Designing an antibody Fv against GABARAP

The binder covers a surface of gamma-aminobutyric acid receptor-associated protein (GABARAP) where strands and helices form hydrophobic patches bordered by lysines and arginines. All structures and binding changes here are computed predictions, not measurements.

Target sequence: MKFVYKEEHPFEKRRSEGEKIRKKYPDRVPVIVEKAPKARIGDLDKKKYLVPSDLTVGQFYFLIRKRIHLRAEDALFFFVNNVIPPTSATMGQLYQEHHEEDFFLYIAYSDESVYGL

Starting design: VH: QVQLVQSGAEVKKPGASVKVSCKASGYFFGLYAISWVRQAPGQGIEWMGWIDPASGHTNYAQKVQGRVTMTTDRSTSTAYMDLRSLRSDDTAVYYCARAEPEMPGEKVVDFGLDVWGQGTTVTVSS VL: DVVMTQSPLSLPVTLGQPASISCRSSQSLVDSDGINYLNWFQQRPGQSPRRLIYKASNRASGVPDRFSGSGSGTDFTLKISRVEAEDVGFYYCMQNFDERPTFGGGTKVEIK

The predicted pose of the binder on its target:
């Protein structure tokens, strides 16, 4: 998946940031959240999140819905490595499985259930 | 609705300690940091420190370093600020405020203090 | 620590007229994404502070559009386009770029 954050920030700087944050705050995980390509959905007011490891994916989902001002009937899907993560997983579990070499977890969001549509 | 409700007013003598509580409701308590600030009578706002409930990590202002301890109880969604060796110039209204962590580079900072408690008046007099 | 300098300390205004408050930081508050970590708070008499502006220019929820923030780097401004009676009180800037946030000294806005 393509992330603007990676295009704007050199790998060595991202890795240095992510590594230091993880060492200092081992009970939180650093997350980058961006809108998927072609998604017809509101923008986030920020892309970098430092969330508790025990926060569920479902709880993070409702946080993001609130920040983009979605109505209850509006669709929202998360994508991690092109798959939709289970809402019962914790952000810590998701991070352990899918964090990148820069120590960040990358999540795309969309109004479509397929990435890039 | 997000609320921070603080404990009641305190009157203390110099040399004593005070512990102020801040009970949070309406959100996942570990998601945000809790900052403590104070305002002496007729004065501006002074930041005292913050605590991250998820990690227990704290950062204290230099002026109160060594006299303050901040803690949380996640089972009750409550933050505490304990200030020891009280002096008359510690007389102030003490506020807790909720802060979203931010990552400008490799640092974690609190963000904006978006929700404030009602304040706790602490009076230190002999 | 980052030093925040506000001016003026006292700002008497006429109802319906504009007001402008300046805040200066001892170091840059902009991150690598171009975001300025500068906030403005209002404290009405006898009340807790409330957030007006975050990230230099974004109004917090429920804040009237007569309040606006501007500036970047080290120089920031809060403007009230038309002062109303309810705008009386103290206004504070705060940086949250550093792990140790700091406040400006405050500006008292009062009706003359």

Numbering runs sequentially along each chain. Binder residues are marked HC (heavy chain) or LC (light chain), and unmarked residues belong to the target. Each mutant adds one replacement to the best design so far, initially the starting design.

Should HC E100D bind worse than the best design so far? Yes, it is predicted to bind worse. In CDR-H3, either acid forms salt bridges with K46 and R67, but with aspartate, HC P101 loses contact with L50. The shorter side chain may pull the loop out of position to reach its partners.

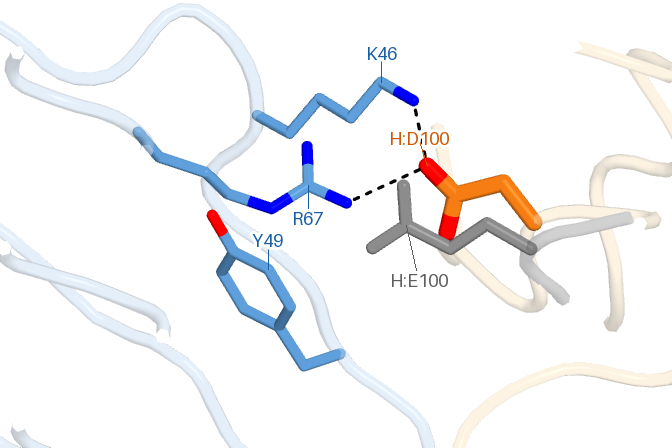
HC E100D near K46, Y49 and R67, with the old side chain gray, the new one orange and target residues blue. These views use one predicted model apiece and draw its polar contacts as dashes; the text follows the consensus of the predictions, so the two can differ.

Should HC L31N be a priority to make? No, predicted binding falls sharply. This CDR-H1 leucine rests against V51 and L63 while its backbone hydrogen bonds to R28. The mutant cannot be placed reliably on the target, perhaps because a polar amide suits this hydrophobic patch poorly.

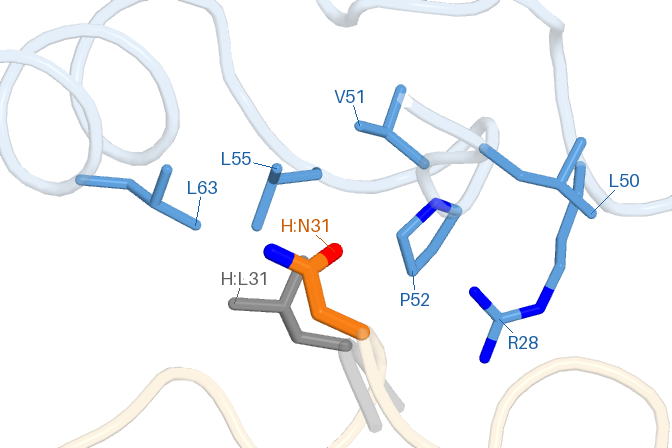
HC L31N with R28, V51, P52 and L63.

Is HC M103W a stronger binder? No, it is modelled as weaker. The CDR-H3 methionine nestles among I21, P30, K48, Y49 and L50. Tryptophan keeps these contacts and reaches F104, but the backbone hydrogen bond to K48 disappears, as do the HC W50 contact with Y25 and the LC E99 salt bridge with K24. The bulky ring probably shifts how the antibody sits.

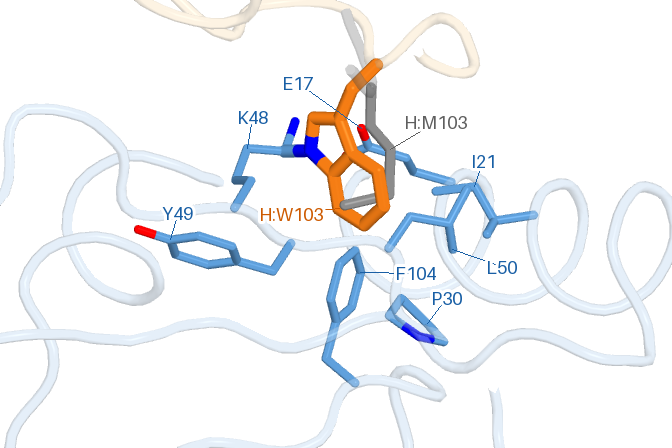
HC M103W with I21, P30, K48, L50 and F104.

Does HC L31D at least match the best design so far? No, its predicted binding falls far short. As with asparagine, no dependable binding arrangement emerges. Replacing leucine with a charged group beside V51 and L63 would likely cost both hydrophobic contact and favorable interactions with water.

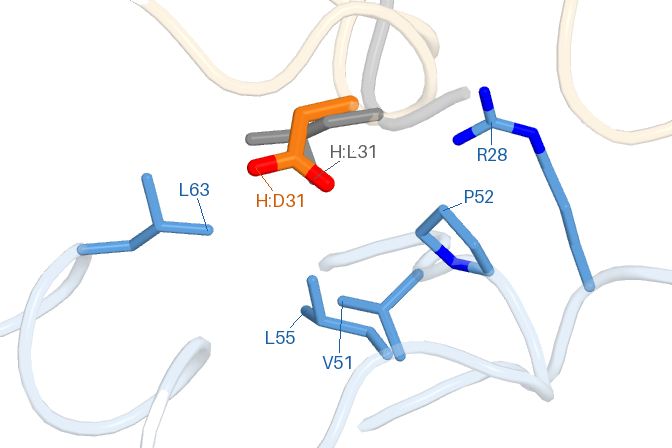
HC L31D with R28, V51, P52 and L63.

With HC P104I as the only difference, would binding stay the same? No, it is predicted to increase, and this replacement is carried forward. Neither side chain touches the target consistently. Nearby in CDR-H3, HC E106 gains a hydrogen bond to S16 and contact with E17, while HC P101 lets go of K46 and L50, and HC W50 of Y25. The benefit seems indirect, perhaps because removing proline lets the loop settle differently.

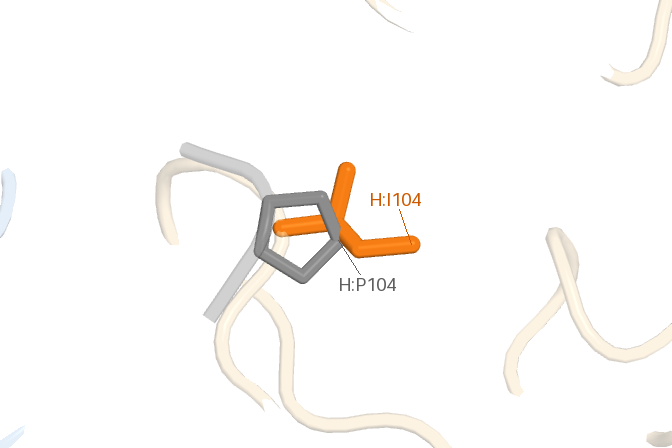
HC P104I, with no target residue close enough to draw.

Does LC S32D raise, lower or preserve binding? It roughly preserves predicted binding, so the serine stays. This CDR-L1 residue goes from grazing K13 to forming a salt bridge with it, and HC H57 gains a hydrogen bond to Y25. Competition from water may leave the new charge pair worth little.

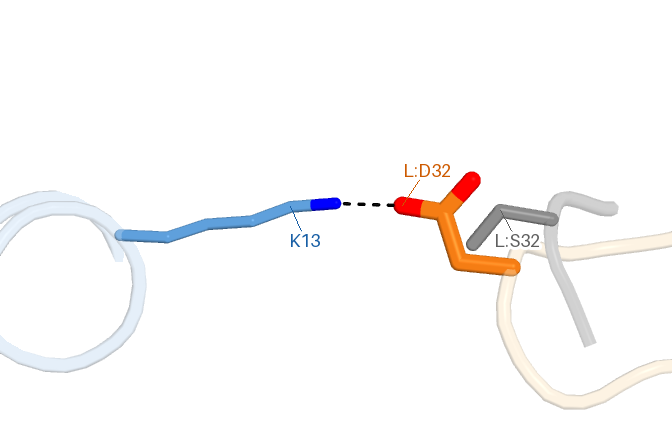
LC S32D beside K13.

Should LC E99M bind worse than the best design so far? Yes, weaker binding is expected. The CDR-L3 glutamate forms a salt bridge with K24, whereas uncharged methionine only brushes K24 and Y25. HC E106 also leaves S16 and E17. CDR-H3 gains backbone hydrogen bonds to K46 and K48, but these apparently do not compensate.

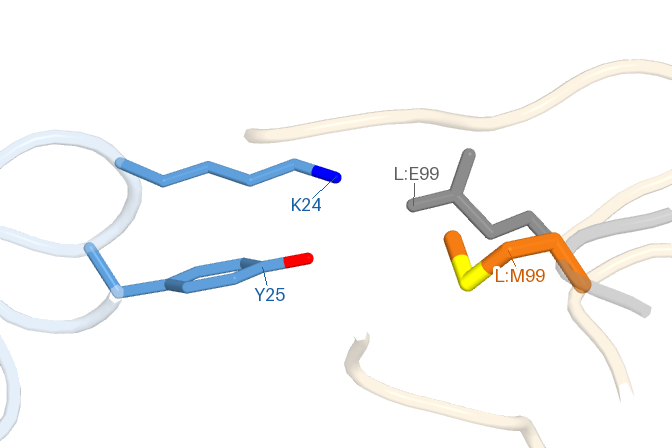
LC E99M beside K24 and Y25.

Is HC D52Y worth prioritizing? No, computed binding drops steeply. The CDR-H2 aspartate lies against R28 and forms a salt bridge with it. Tyrosine keeps the contact without the charge pairing. HC G30 also loses its backbone hydrogen bond to R28, and HC F28 trades P52 and L55 for F62, suggesting that the disturbance spreads into CDR-H1.

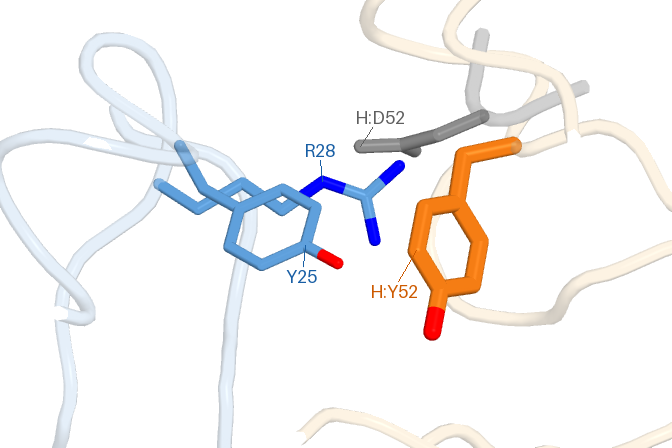
HC D52Y with Y25 and R28.

Is HC D52N a stronger binder? No, it is predicted to be much weaker. Asparagine is close to aspartate in size but offers R28 a hydrogen bond in place of the salt bridge. HC L31 and HC A54 lose their own contacts with R28. Together with the tyrosine mutant, this points to negative charge as the key property here.

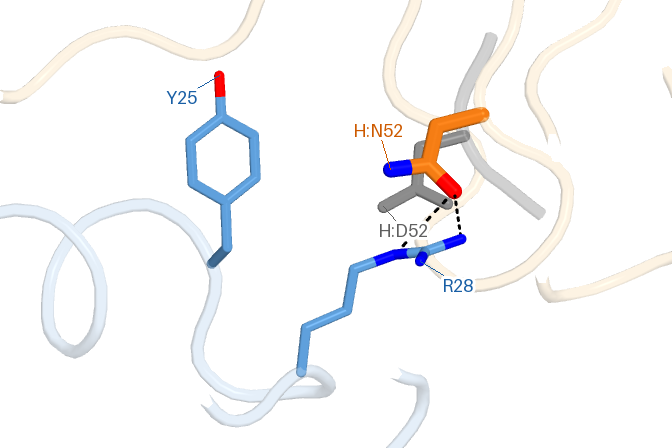
HC D52N with Y25 and R28.

Does HC P101D bind at least as well as the best design so far? No, it falls well short in the prediction. This CDR-H3 proline now only skims R28. Aspartate gains a backbone hydrogen bond to K46, but the flanking HC E100 and HC E102 lose their salt bridges to that lysine. A third consecutive acid may unsettle the loop.

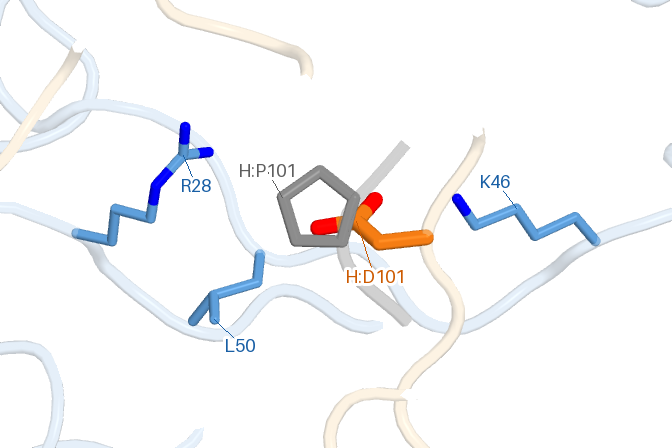
HC P101D with R28, K46 and L50.

Would HC P101T alone leave binding unchanged? No, it is expected to decrease. Threonine makes the same backbone bond to K46, and HC W50 returns to Y25, but HC E106 loses S16 and E17. Since a neutral residue also does worse, proline's restraint on the backbone probably matters.

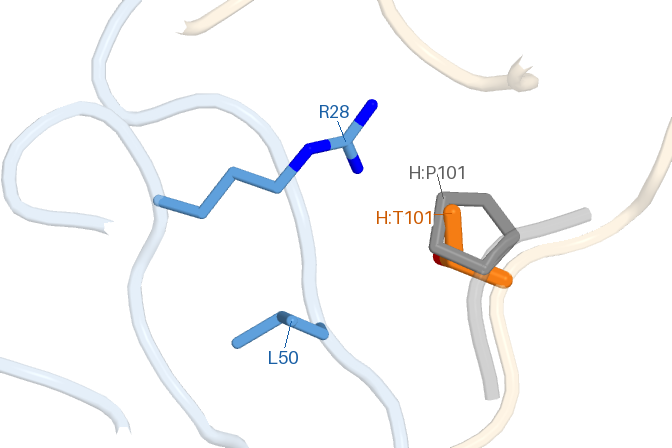
HC P101T with R28 and L50.

Does HC P101Y raise, lower or preserve binding? It lowers predicted binding. Tyrosine leans on R28 and its backbone bonds to K46, but hydrogen bonds from HC L31 to R28 and HC E106 to S16 vanish, along with the HC E102 salt bridge to K46. Acidic, small polar and aromatic replacements all lose ground, consistent with proline shaping the loop.

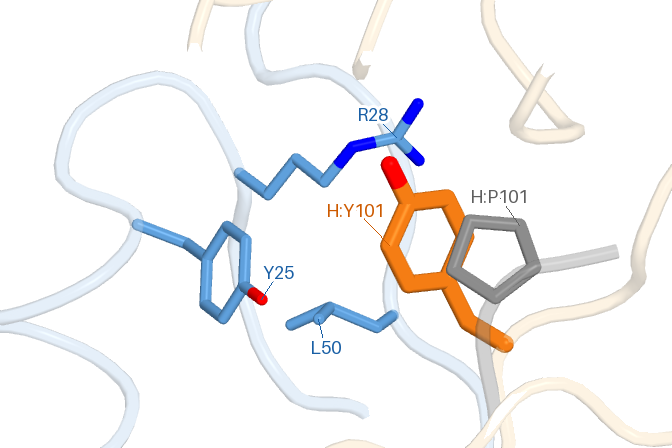
HC P101Y with Y25, R28 and L50.

Should HC H57V bind worse than the best design so far? No, it is predicted to bind better, and it is kept alongside HC P104I. Both histidine and valine at this CDR-H2 position sit against Y25, so the contacts do not explain the gain. A compact nonpolar group may simply be easier to bury against the ring.

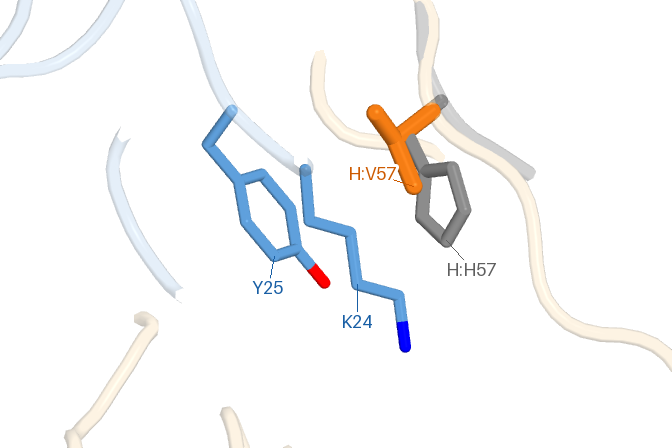
HC H57V beside K24 and Y25.

Does HC S55L deserve priority? No, modelled binding falls a long way. The CDR-H2 serine lightly touches Y25 and D27, while leucine presses against P26 and D27. The added contact may crowd this target loop or shield the charge of D27 from water.

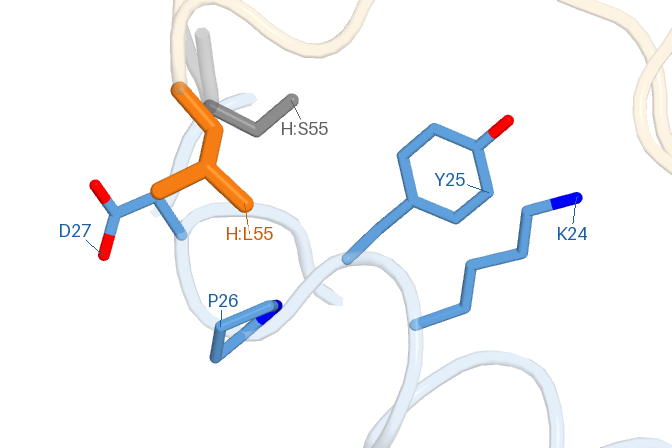
HC S55L with Y25, P26 and D27.

Is HC L31F a stronger binder? Yes, it is predicted to be stronger, and it is retained. Phenylalanine keeps leucine's backbone bond to R28 and contact with L63, and also reaches P52. HC F28 moves from P52 to F62, and HC Y32 gains a hydrogen bond to R67. The larger hydrophobic side chain plausibly fills the patch better, which also fits the poor results with asparagine and aspartate.

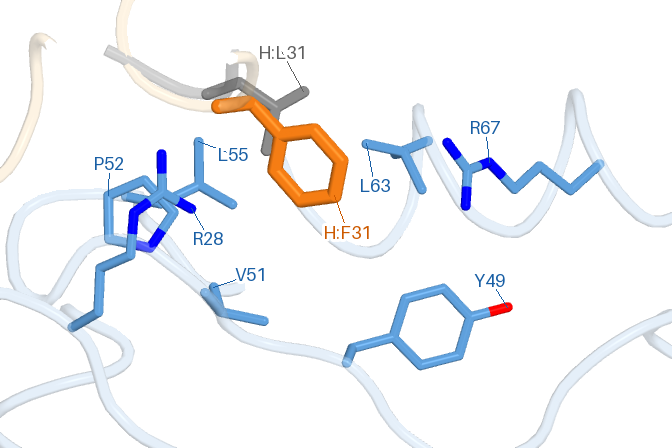
HC L31F with R28, P52, L63 and R67.

The best design overall carries HC L31F/H57V/P104I. It is predicted to bind far better than the starting design, and its interface is modelled with confidence.

Final design: VH: QVQLVQSGAEVKKPGASVKVSCKASGYFFGFYAISWVRQAPGQGIEWMGWIDPASGVTNYAQKVQGRVTMTTDRSTSTAYMDLRSLRSDDTAVYYCARAEPEMIGEKVVDFGLDVWGQGTTVTVSS VL: DVVMTQSPLSLPVTLGQPASISCRSSQSLVDSDGINYLNWFQQRPGQSPRRLIYKASNRASGVPDRFSGSGSGTDFTLKISRVEAEDVGFYYCMQNFDERPTFGGGTKVEIK

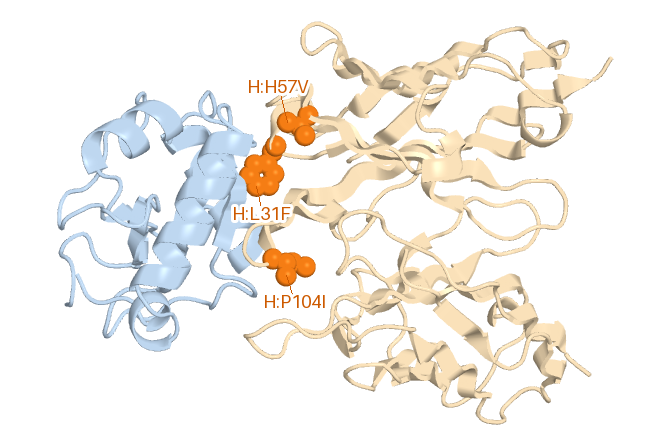
The whole final complex, with the target pale blue, the binder pale orange and side chains that differ from the start as orange spheres.

Against this target, the predictions favor well-fitted hydrophobic side chains supported by particular acids. Phenylalanine at HC 31 covers P52 and L63, next to HC F28 on L55, Q59 and F62. Methionine suits HC 103, among I21, P30 and L50, and valine suits HC 57, against Y25. The charged border favors aspartate at HC 52 for R28, glutamate at HC 100 for K46 and R67, and glutamate at LC 99 for K24. Within CDR-H3, proline is preferred at HC 101 and isoleucine at HC 104, probably for loop shape.

The predictions argue against small polar or acidic residues at HC 31, tryptophan at HC 103, leucine at HC 55, and neutralizing HC D52 or LC E99. An added contact is no guarantee of better predicted binding, especially when neighboring contacts are lost.